The target is an HTH asnC-type domain-containing protein: MIMVKDDLDWKILELLQENARLPFAHIGRVVGLSPSAVAERVQRLEDTEVITGYTTQVNPAKLGWSLSAFIMMSVNRINFQSFTDALDADAYPEMVECTRVTGKDCLIMKFHVKDSKHLEEVINRLAQHGDPTTLLILNELMKNGAIGRCSH

The starting design is an 86-residue minibinder: SKALEIFIEKMKKYLSLESLEQKGNTYVVKFKDENGNLFIFEFREENGILTLQSVIIKTPGKLPDSFQEILKIAHDSATEFAKKLQ

Modelled complex:
Amino acid sequence: MIMVKDDLDWKILELLQENARLPFAHIGRVVGLSPSAVAERVQRLEDTEVITGYTTQVNPAKLGWSLSAFIMMSVNRINFQSFTDALDADAYPEMVECTRVTGKDCLIMKFHVKDSKHLEEVINRLAQHGDPTTLLILNELMKNGAIGRCSH
Amino acid sequence: SKALEIFIEKMKKYLSLESLEQKGNTYVVKFKDENGNLFIFEFREENGILTLQSVIIKTPGKLPDSFQEILKIAHDSATEFAKKLQ
């Protein structure tokens, strides 16, 4: 079921994904709507959870988080419960992404840490729940690509 | 190459060499510690310069006490990636 009604909703979504701080008056001038009409459409997109939130992108290295890693982990059913309990207890403030996937390594996580000593500490904490595989991040070639219209 | 040989000899102080594979100018060196942890380094060598392309660490057990020394050896042996391991 598609909660986006028309081309104007799509144009608003495109503009907000490029810059969520655009004033509704600016968006209205681009799409041919009054600011109040833009506001009504944005509220509906929020109420229907097409728009799930807004956030600020931050460069972790500028804040002293100079090392980043993806960590994949194989976790059995019993250890998965202990891992989710640890997440609920905020035991991994270094973690910025956690995705459960199919396959042998069923968790893919992204971490920002200060240095290799901090990375060692994170790996040791994770090892209590499973068998971590750590891939050091050299750079990121793309982040937060826009989500476009799905055909059909 | 001499840079890769120096890297391997330094690592042998802490880890057991499991394999060395070469495809063109790319080398994949795999080490194992006494706890069964696996350290996989990928290097590219051009004109005598060794560039670290990948570090993969598989840890079924406790990390070795020498973990920081191992990462320092990788740092000192490679040009591009080493700045991120400080």

The site on the target combines a helix carrying S116, K117, L119, E120, I123 and N124 with a strand, T133 to L136, flanked by loop residues D131, P132 and L138. Residues numbered 86 or below belong to the binder unless stated otherwise.

The binder's fourth strand lies along the target strand: I57 makes a backbone hydrogen bond with T134, V55 rests against L136, and K58 against T133. In the following loop, T59 bonds to the backbone of P132 and touches I123, while L63 covers E120 and I123. The second helix sets F67 against E120, Q68 against S116, K117 and E120, and L71 against S116, with F81 and K84 reaching L136 and L138.

All structures and binding changes here are computed predictions, with no measurement to confirm them. Each mutant is built from, and compared with, the best design so far, called the baseline.

The first mutant, F67Y, ranks lower than the start. The phenylalanine lies against E120, whereas the tyrosine version cannot be placed reliably on the target. The only addition is a hydroxyl, which suggests that this spot has little room for a polar group at the ring's tip.

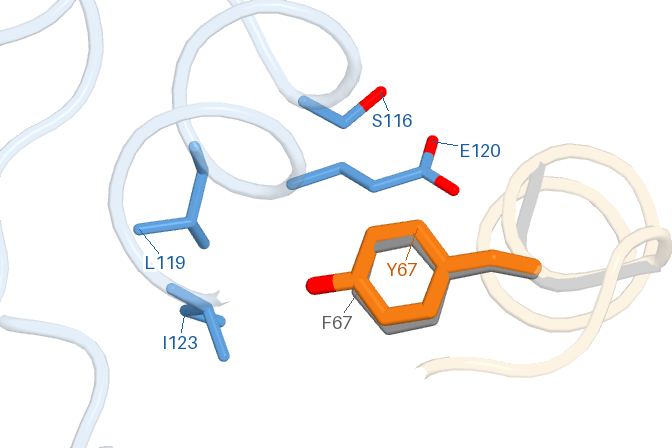
F67Y is laid onto the earlier design's pose, with the old side chain gray, the new one orange, and target residues S116, L119, E120 and I123 blue. These views use one predicted model apiece and draw its polar contacts as dashes; the text counts only contacts that most of the models share.

With I57L and L71Q together, predicted binding is essentially unchanged, and the baseline stays. Leucine keeps the bond to T134, which needs only main-chain atoms. Q71 leaves S116 and just grazes the target's L67. The binder shifts, so that K58 gains a salt bridge to D131 and hydrogen bonds to P132 and T133, while T59 loses its bonds to P132 and L63 leaves I123. These gains and losses may roughly cancel.

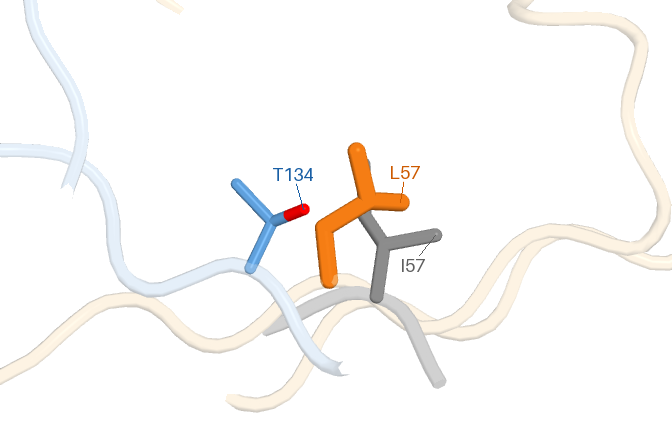
I57L is shown beside target residue T134.

H75L, in the second helix, improves predicted binding and becomes the baseline. Neither side chain holds a steady contact with the target, and Q68 even loses its hydrogen bonds to S116, so the contacts do not explain the gain. Leucine favors helices more than histidine does and might help the binder's own fold.

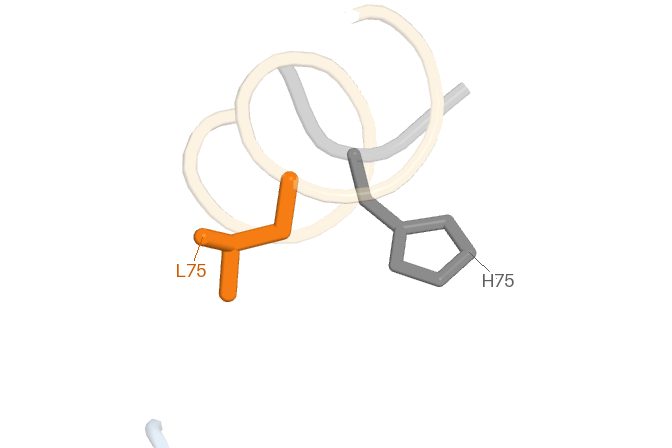
H75L is shown with no target residue near enough to draw.

Combining I56W with L63Y reduces predicted binding sharply. In the baseline, I56 only brushes T133, T134 and L135, while L63 sits on E120 and I123. The mutant has no dependable bound arrangement. Either large aromatic ring could crowd the interface, and their effects cannot be separated.

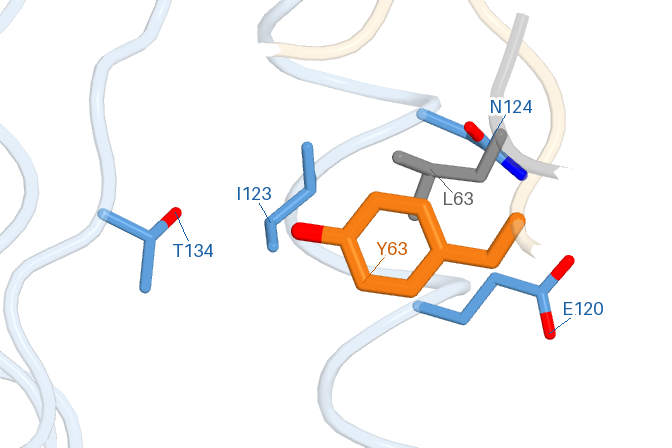
L63Y is shown with target residues E120, I123, N124 and T134.

Q53T ranks about level with the baseline and is not kept. Both side chains at this fourth-strand position make only glancing contact with L138, and elsewhere Q68 stops resting on S116. Exchanging one polar residue for another at the rim appears to matter little.

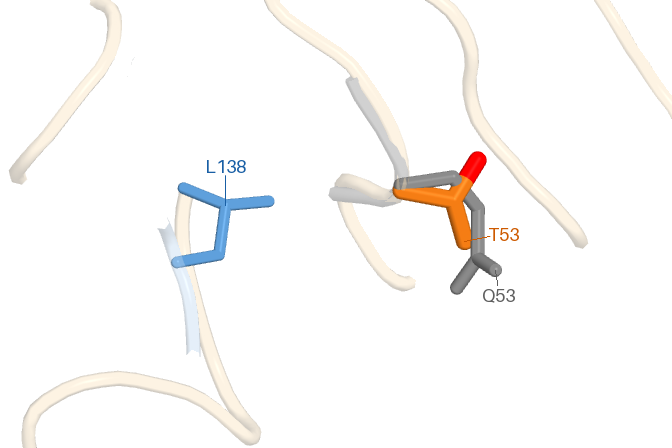
Q53T appears next to target residue L138.

L63I leaves predicted binding much as it was, so leucine stays. Isoleucine covers E120 and I123 just as leucine does. The two are equal in size and similarly nonpolar, and this patch seems indifferent to where the side chain branches.

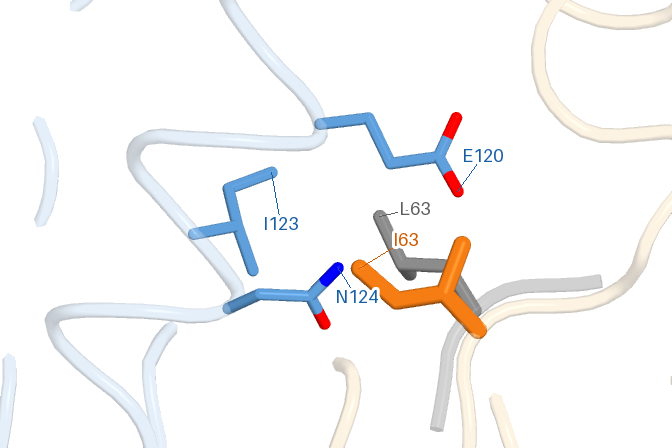
L63I is shown facing target residues E120, I123 and N124.

The mutant carrying I57L and Q68D ranks lower. L57 retains the backbone bond to T134, while D68 trades glutamine's packing against S116 and K117 for a hydrogen bond to S116. As in the earlier I57L mutant, the binder shifts, K58 reaches D131 and T59 loses its bonds to P132. That earlier pair was neutral, so suspicion falls on aspartate, which is shorter and brings negative charge near E120, though it is not tested alone.

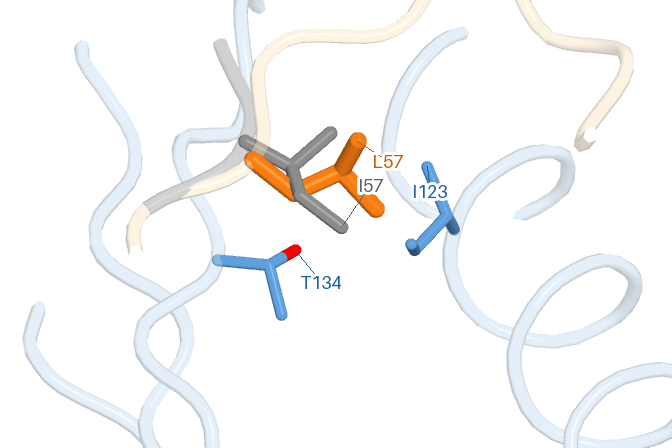
I57L is drawn with target residues I123 and T134.

For L52R with L71A, predicted binding is greatly reduced. Beforehand, L52 on the fourth strand skims L138 and L71 leans on S116; afterward, no convincing complex emerges. Arginine puts a charge at a nonpolar position and alanine removes most of a side chain, so either could disturb the packing of the binder or its interface.

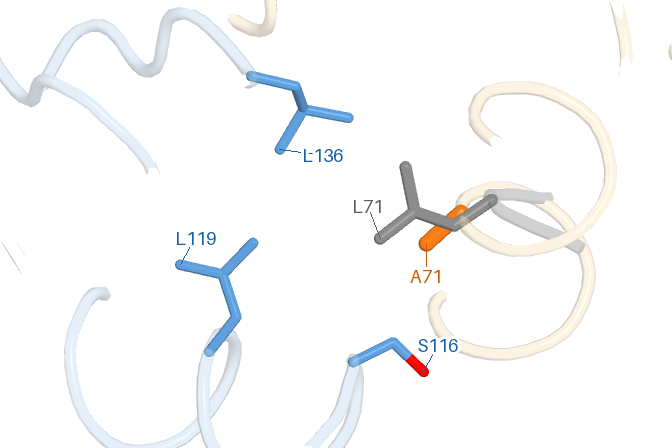
L71A is shown among target residues S116, L119 and L136.

F67Y, now made on the baseline containing H75L, ranks far lower. Once more, a design with phenylalanine against E120 gives way to one whose position on the target is uncertain. Seeing this on two backgrounds strengthens the inference that the hydroxyl is poorly accommodated.

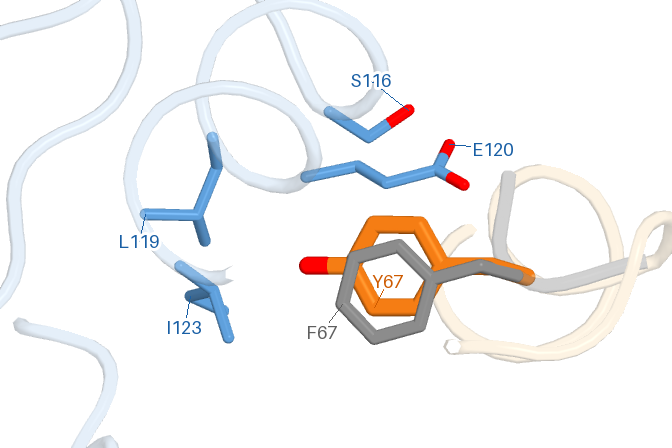
F67Y is shown near target residues S116, L119, E120 and I123.

The pair V55I and P60K ranks higher, and both mutations are carried forward. I55 keeps valine's backbone bond and side-chain contact with L136, offering a little more nonpolar surface. In the loop, P60 hardly reaches D131, whereas K60 forms a salt bridge with it. T59 settles against I123 and P132, although its side-chain bond to P132 goes, as does the packing of Q68 on S116. Charge pairing and fuller packing are both plausible sources of the gain.

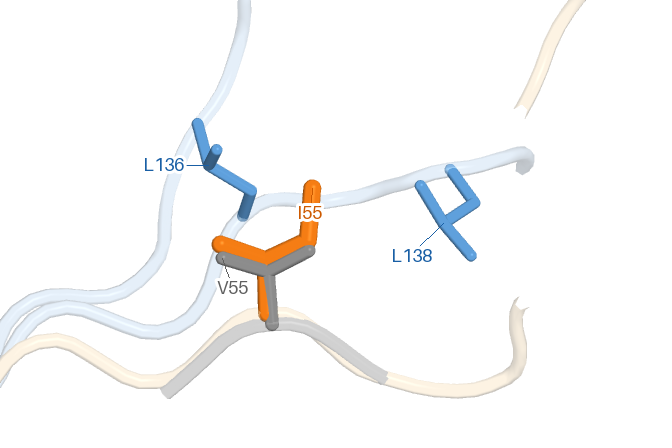
V55I is shown with target residues L136 and L138.

L63M together with F67H brings a large drop in predicted binding. L63 and F67 both lie against E120, with L63 also on I123, and the mutant finds no well-defined placement. Histidine is smaller and more polar than phenylalanine, so the result fits a need for a nonpolar ring at 67, but the flexible methionine may contribute.

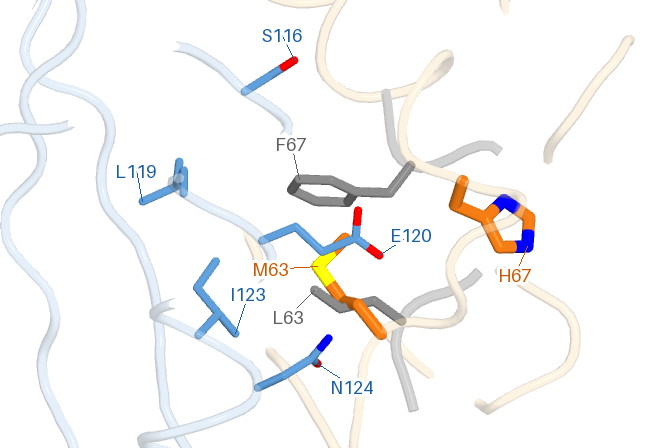
L63M and F67H are shown with target residues S116, L119, E120, I123 and N124.

When I57T is paired with F67E, the design ranks far lower. The baseline's I57 bond to T134 and F67 contact with E120 give way to a complex too uncertain to interpret. Glutamate would remove the ring and place a negative charge beside E120, a likely penalty, while threonine makes the strand less hydrophobic.

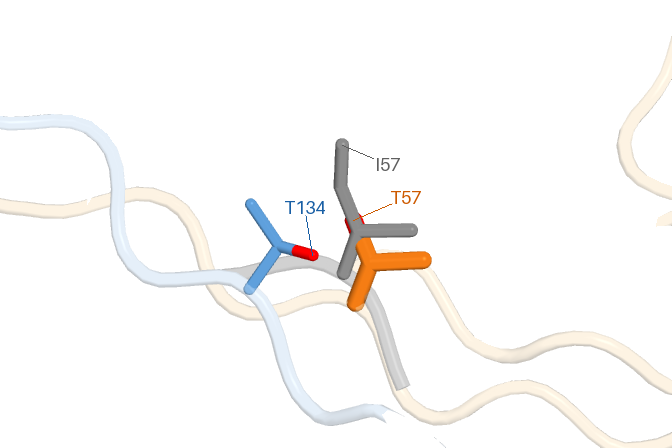
I57T is laid onto the earlier design's pose beside target residue T134.

I55F with K58Q reduces predicted binding. F55 still touches L136 but loses the backbone bond to it, and Q58 only grazes P132 and T133, where lysine lay against T133. New contacts from Q68 to S116 and K117 do not make up the difference. The bulky ring may pry the strands apart, although the loss at 58 could matter too.

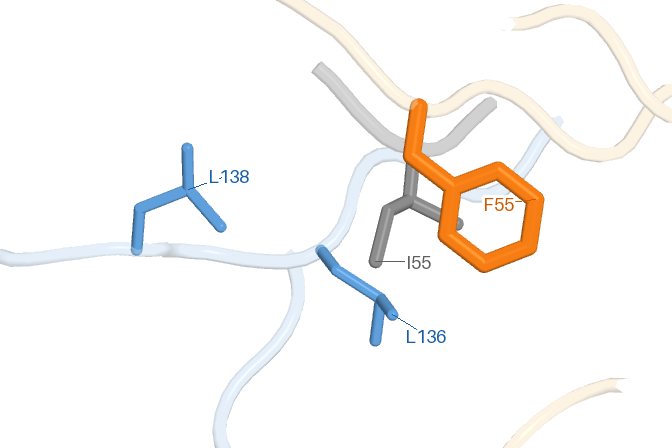
I55F appears alongside target residues L136 and L138.

The combination of I57T and L71Q ranks lower. T57 preserves the backbone bond to T134, and Q71 stays on S116 but gives up the contact that leucine makes with L136 in this baseline. Elsewhere F67 gains contact with L119, Q68 with S116 and L75 with L136. Both mutations replace nonpolar side chains with polar ones, which may cost more than these contacts return. Since L71Q was tolerated alongside I57L, threonine is a reasonable suspect, but the baselines differ.

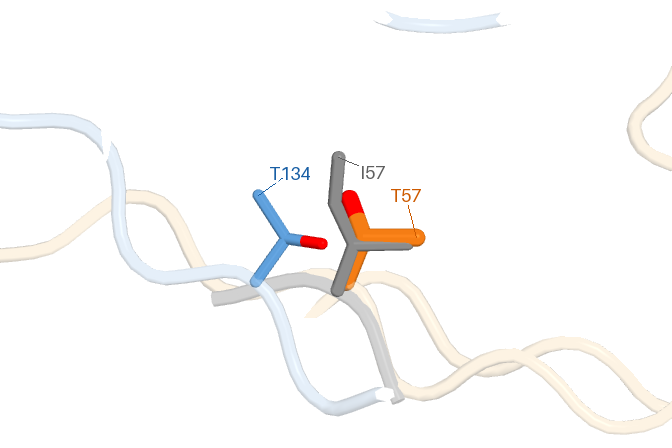
I57T is shown opposite target residue T134.

With L63T and A78H, predicted binding is improved, and this mutant becomes the baseline. T63 keeps leucine's contacts with E120 and I123, touches N124, and hydrogen-bonds to E120 and N124, with its backbone also bonding to N124. Threonine's methyl and hydroxyl groups seem to suit this partly nonpolar, partly polar patch. On the second helix, H78 reaches L138, where alanine had no lasting target contact. Q68 regains its bonds to S116, while L75 loses contact with the target's L67. Both new residues add interactions, so neither can take sole credit.

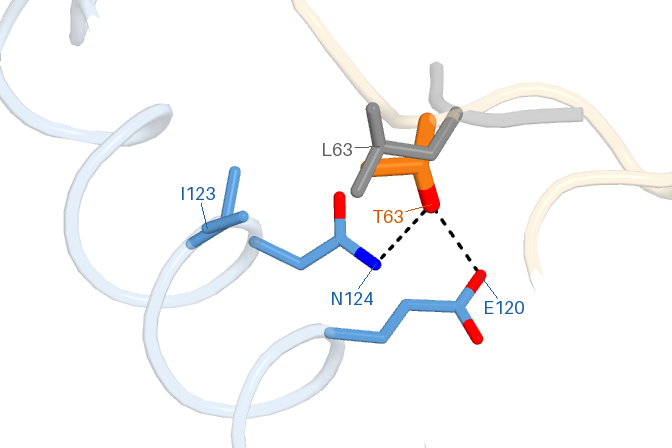
L63T is shown with target residues E120, I123 and N124.

S54G plus L71M ranks higher, and both are kept. Position 54 on the fourth strand has no steady target contact before or after, and M71 rests on S116 as leucine did. Meanwhile F81 loses contact with the target's L67 and L138, and K84 loses its bond to L138. Methionine's flexibility might allow a better fit, but the contacts offer no clear explanation.

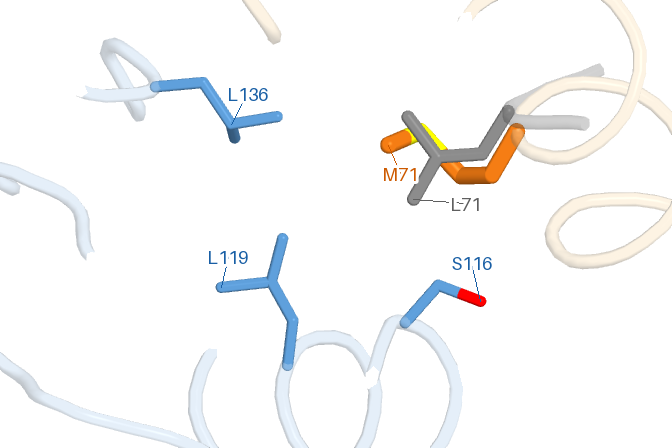
L71M is drawn with target residues S116, L119 and L136.

Introducing P64H and L75K reduces predicted binding. Loop position 64 merely brushes E120 with either residue, and K75 loses leucine's faint contacts with S116 and L136. Q68 also loses a hydrogen bond to the backbone of K117. These changes are small, so the cost may lie partly within the binder, in a loop loosened without proline or a charge where leucine was favored.

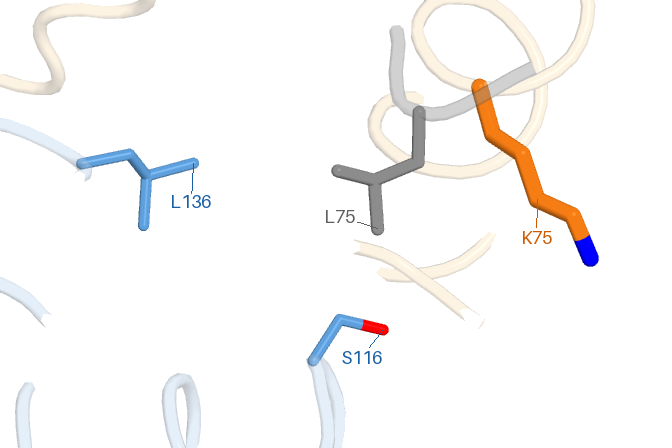
L75K is shown near target residues S116 and L136.

The mutant with I55N and T59W ranks far lower. Both original residues bond backbone to backbone with the target, I55 with L136 and T59 with P132, and their side chains cover L136, I123 and P132. No trustworthy bound structure is predicted after the change. Asparagine is a poor partner for a leucine, and tryptophan is probably too large for threonine's place, so either could disrupt the strand pairing.

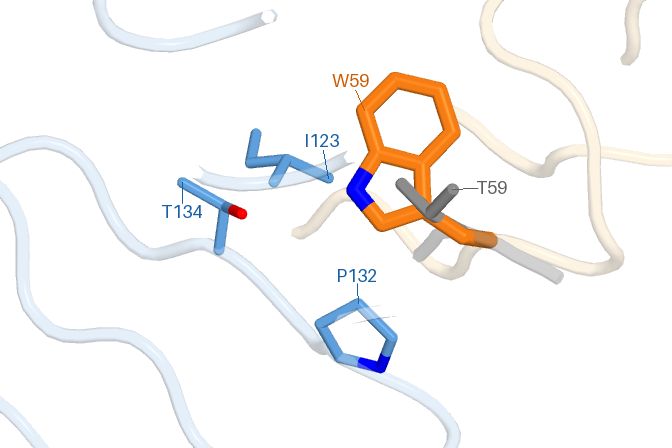
T59W is shown among target residues I123, P132 and T134.

With V28T and Q86N, predicted binding is about the same, and neither is kept. Position 28 is on the second strand and 86 at the end of the chain. Neither engages the target steadily before or after, which fits the lack of effect.

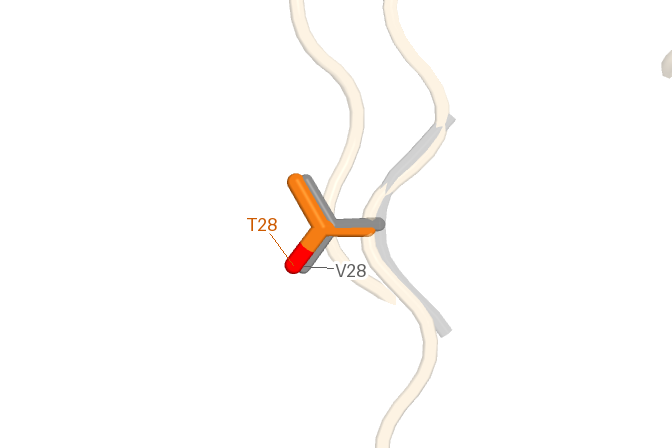
V28T is shown with no target residue within drawing distance.

The best design overall carries S54G, V55I, P60K, L63T, L71M, H75L and A78H. It ranks far higher than the start, and its interface is predicted with confidence.

Its sequence is: SKALEIFIEKMKKYLSLESLEQKGNTYVVKFKDENGNLFIFEFREENGILTLQGIIIKTKGKTPDSFQEIMKIALDSHTEFAKKLQ

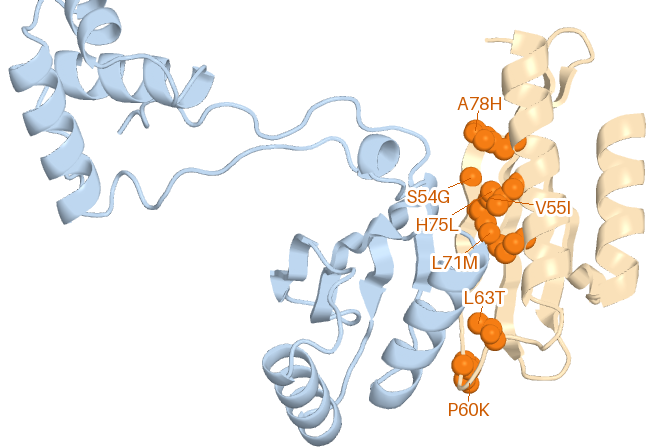
The whole final complex is shown with the target pale blue, the binder pale orange, and the side chains that differ from the start as orange spheres.

Against this target, the predictions favor a binder that pairs its backbone with P132, T134 and L136 through positions 59, 57 and 55. They favor branched nonpolar side chains at 55 and 57, lysine at 58 against T133, and a compact threonine at 59 against I123. Along the target helix, the preferred set is threonine at 63, which both packs and hydrogen-bonds, phenylalanine at 67 over E120 and I123, glutamine at 68 bonding to S116, K117 and E120, and methionine at 71 against S116. Leucine is favored at 75 despite little direct contact. K60 and H78 each arrive in a higher-ranking pair, but their contacts with D131 and L138 are not among the steady ones in the final model, so their roles are less certain.

The clearest thing to avoid is a polar group at 67, where tyrosine alone reduces predicted binding. With less certainty, because the mutations come in pairs, the predictions also disfavor large aromatics at 55, 56, 59 and 63, polar replacements at 55 and 57, aspartate at 68, alanine at 71, and positive charge at 52 or 75.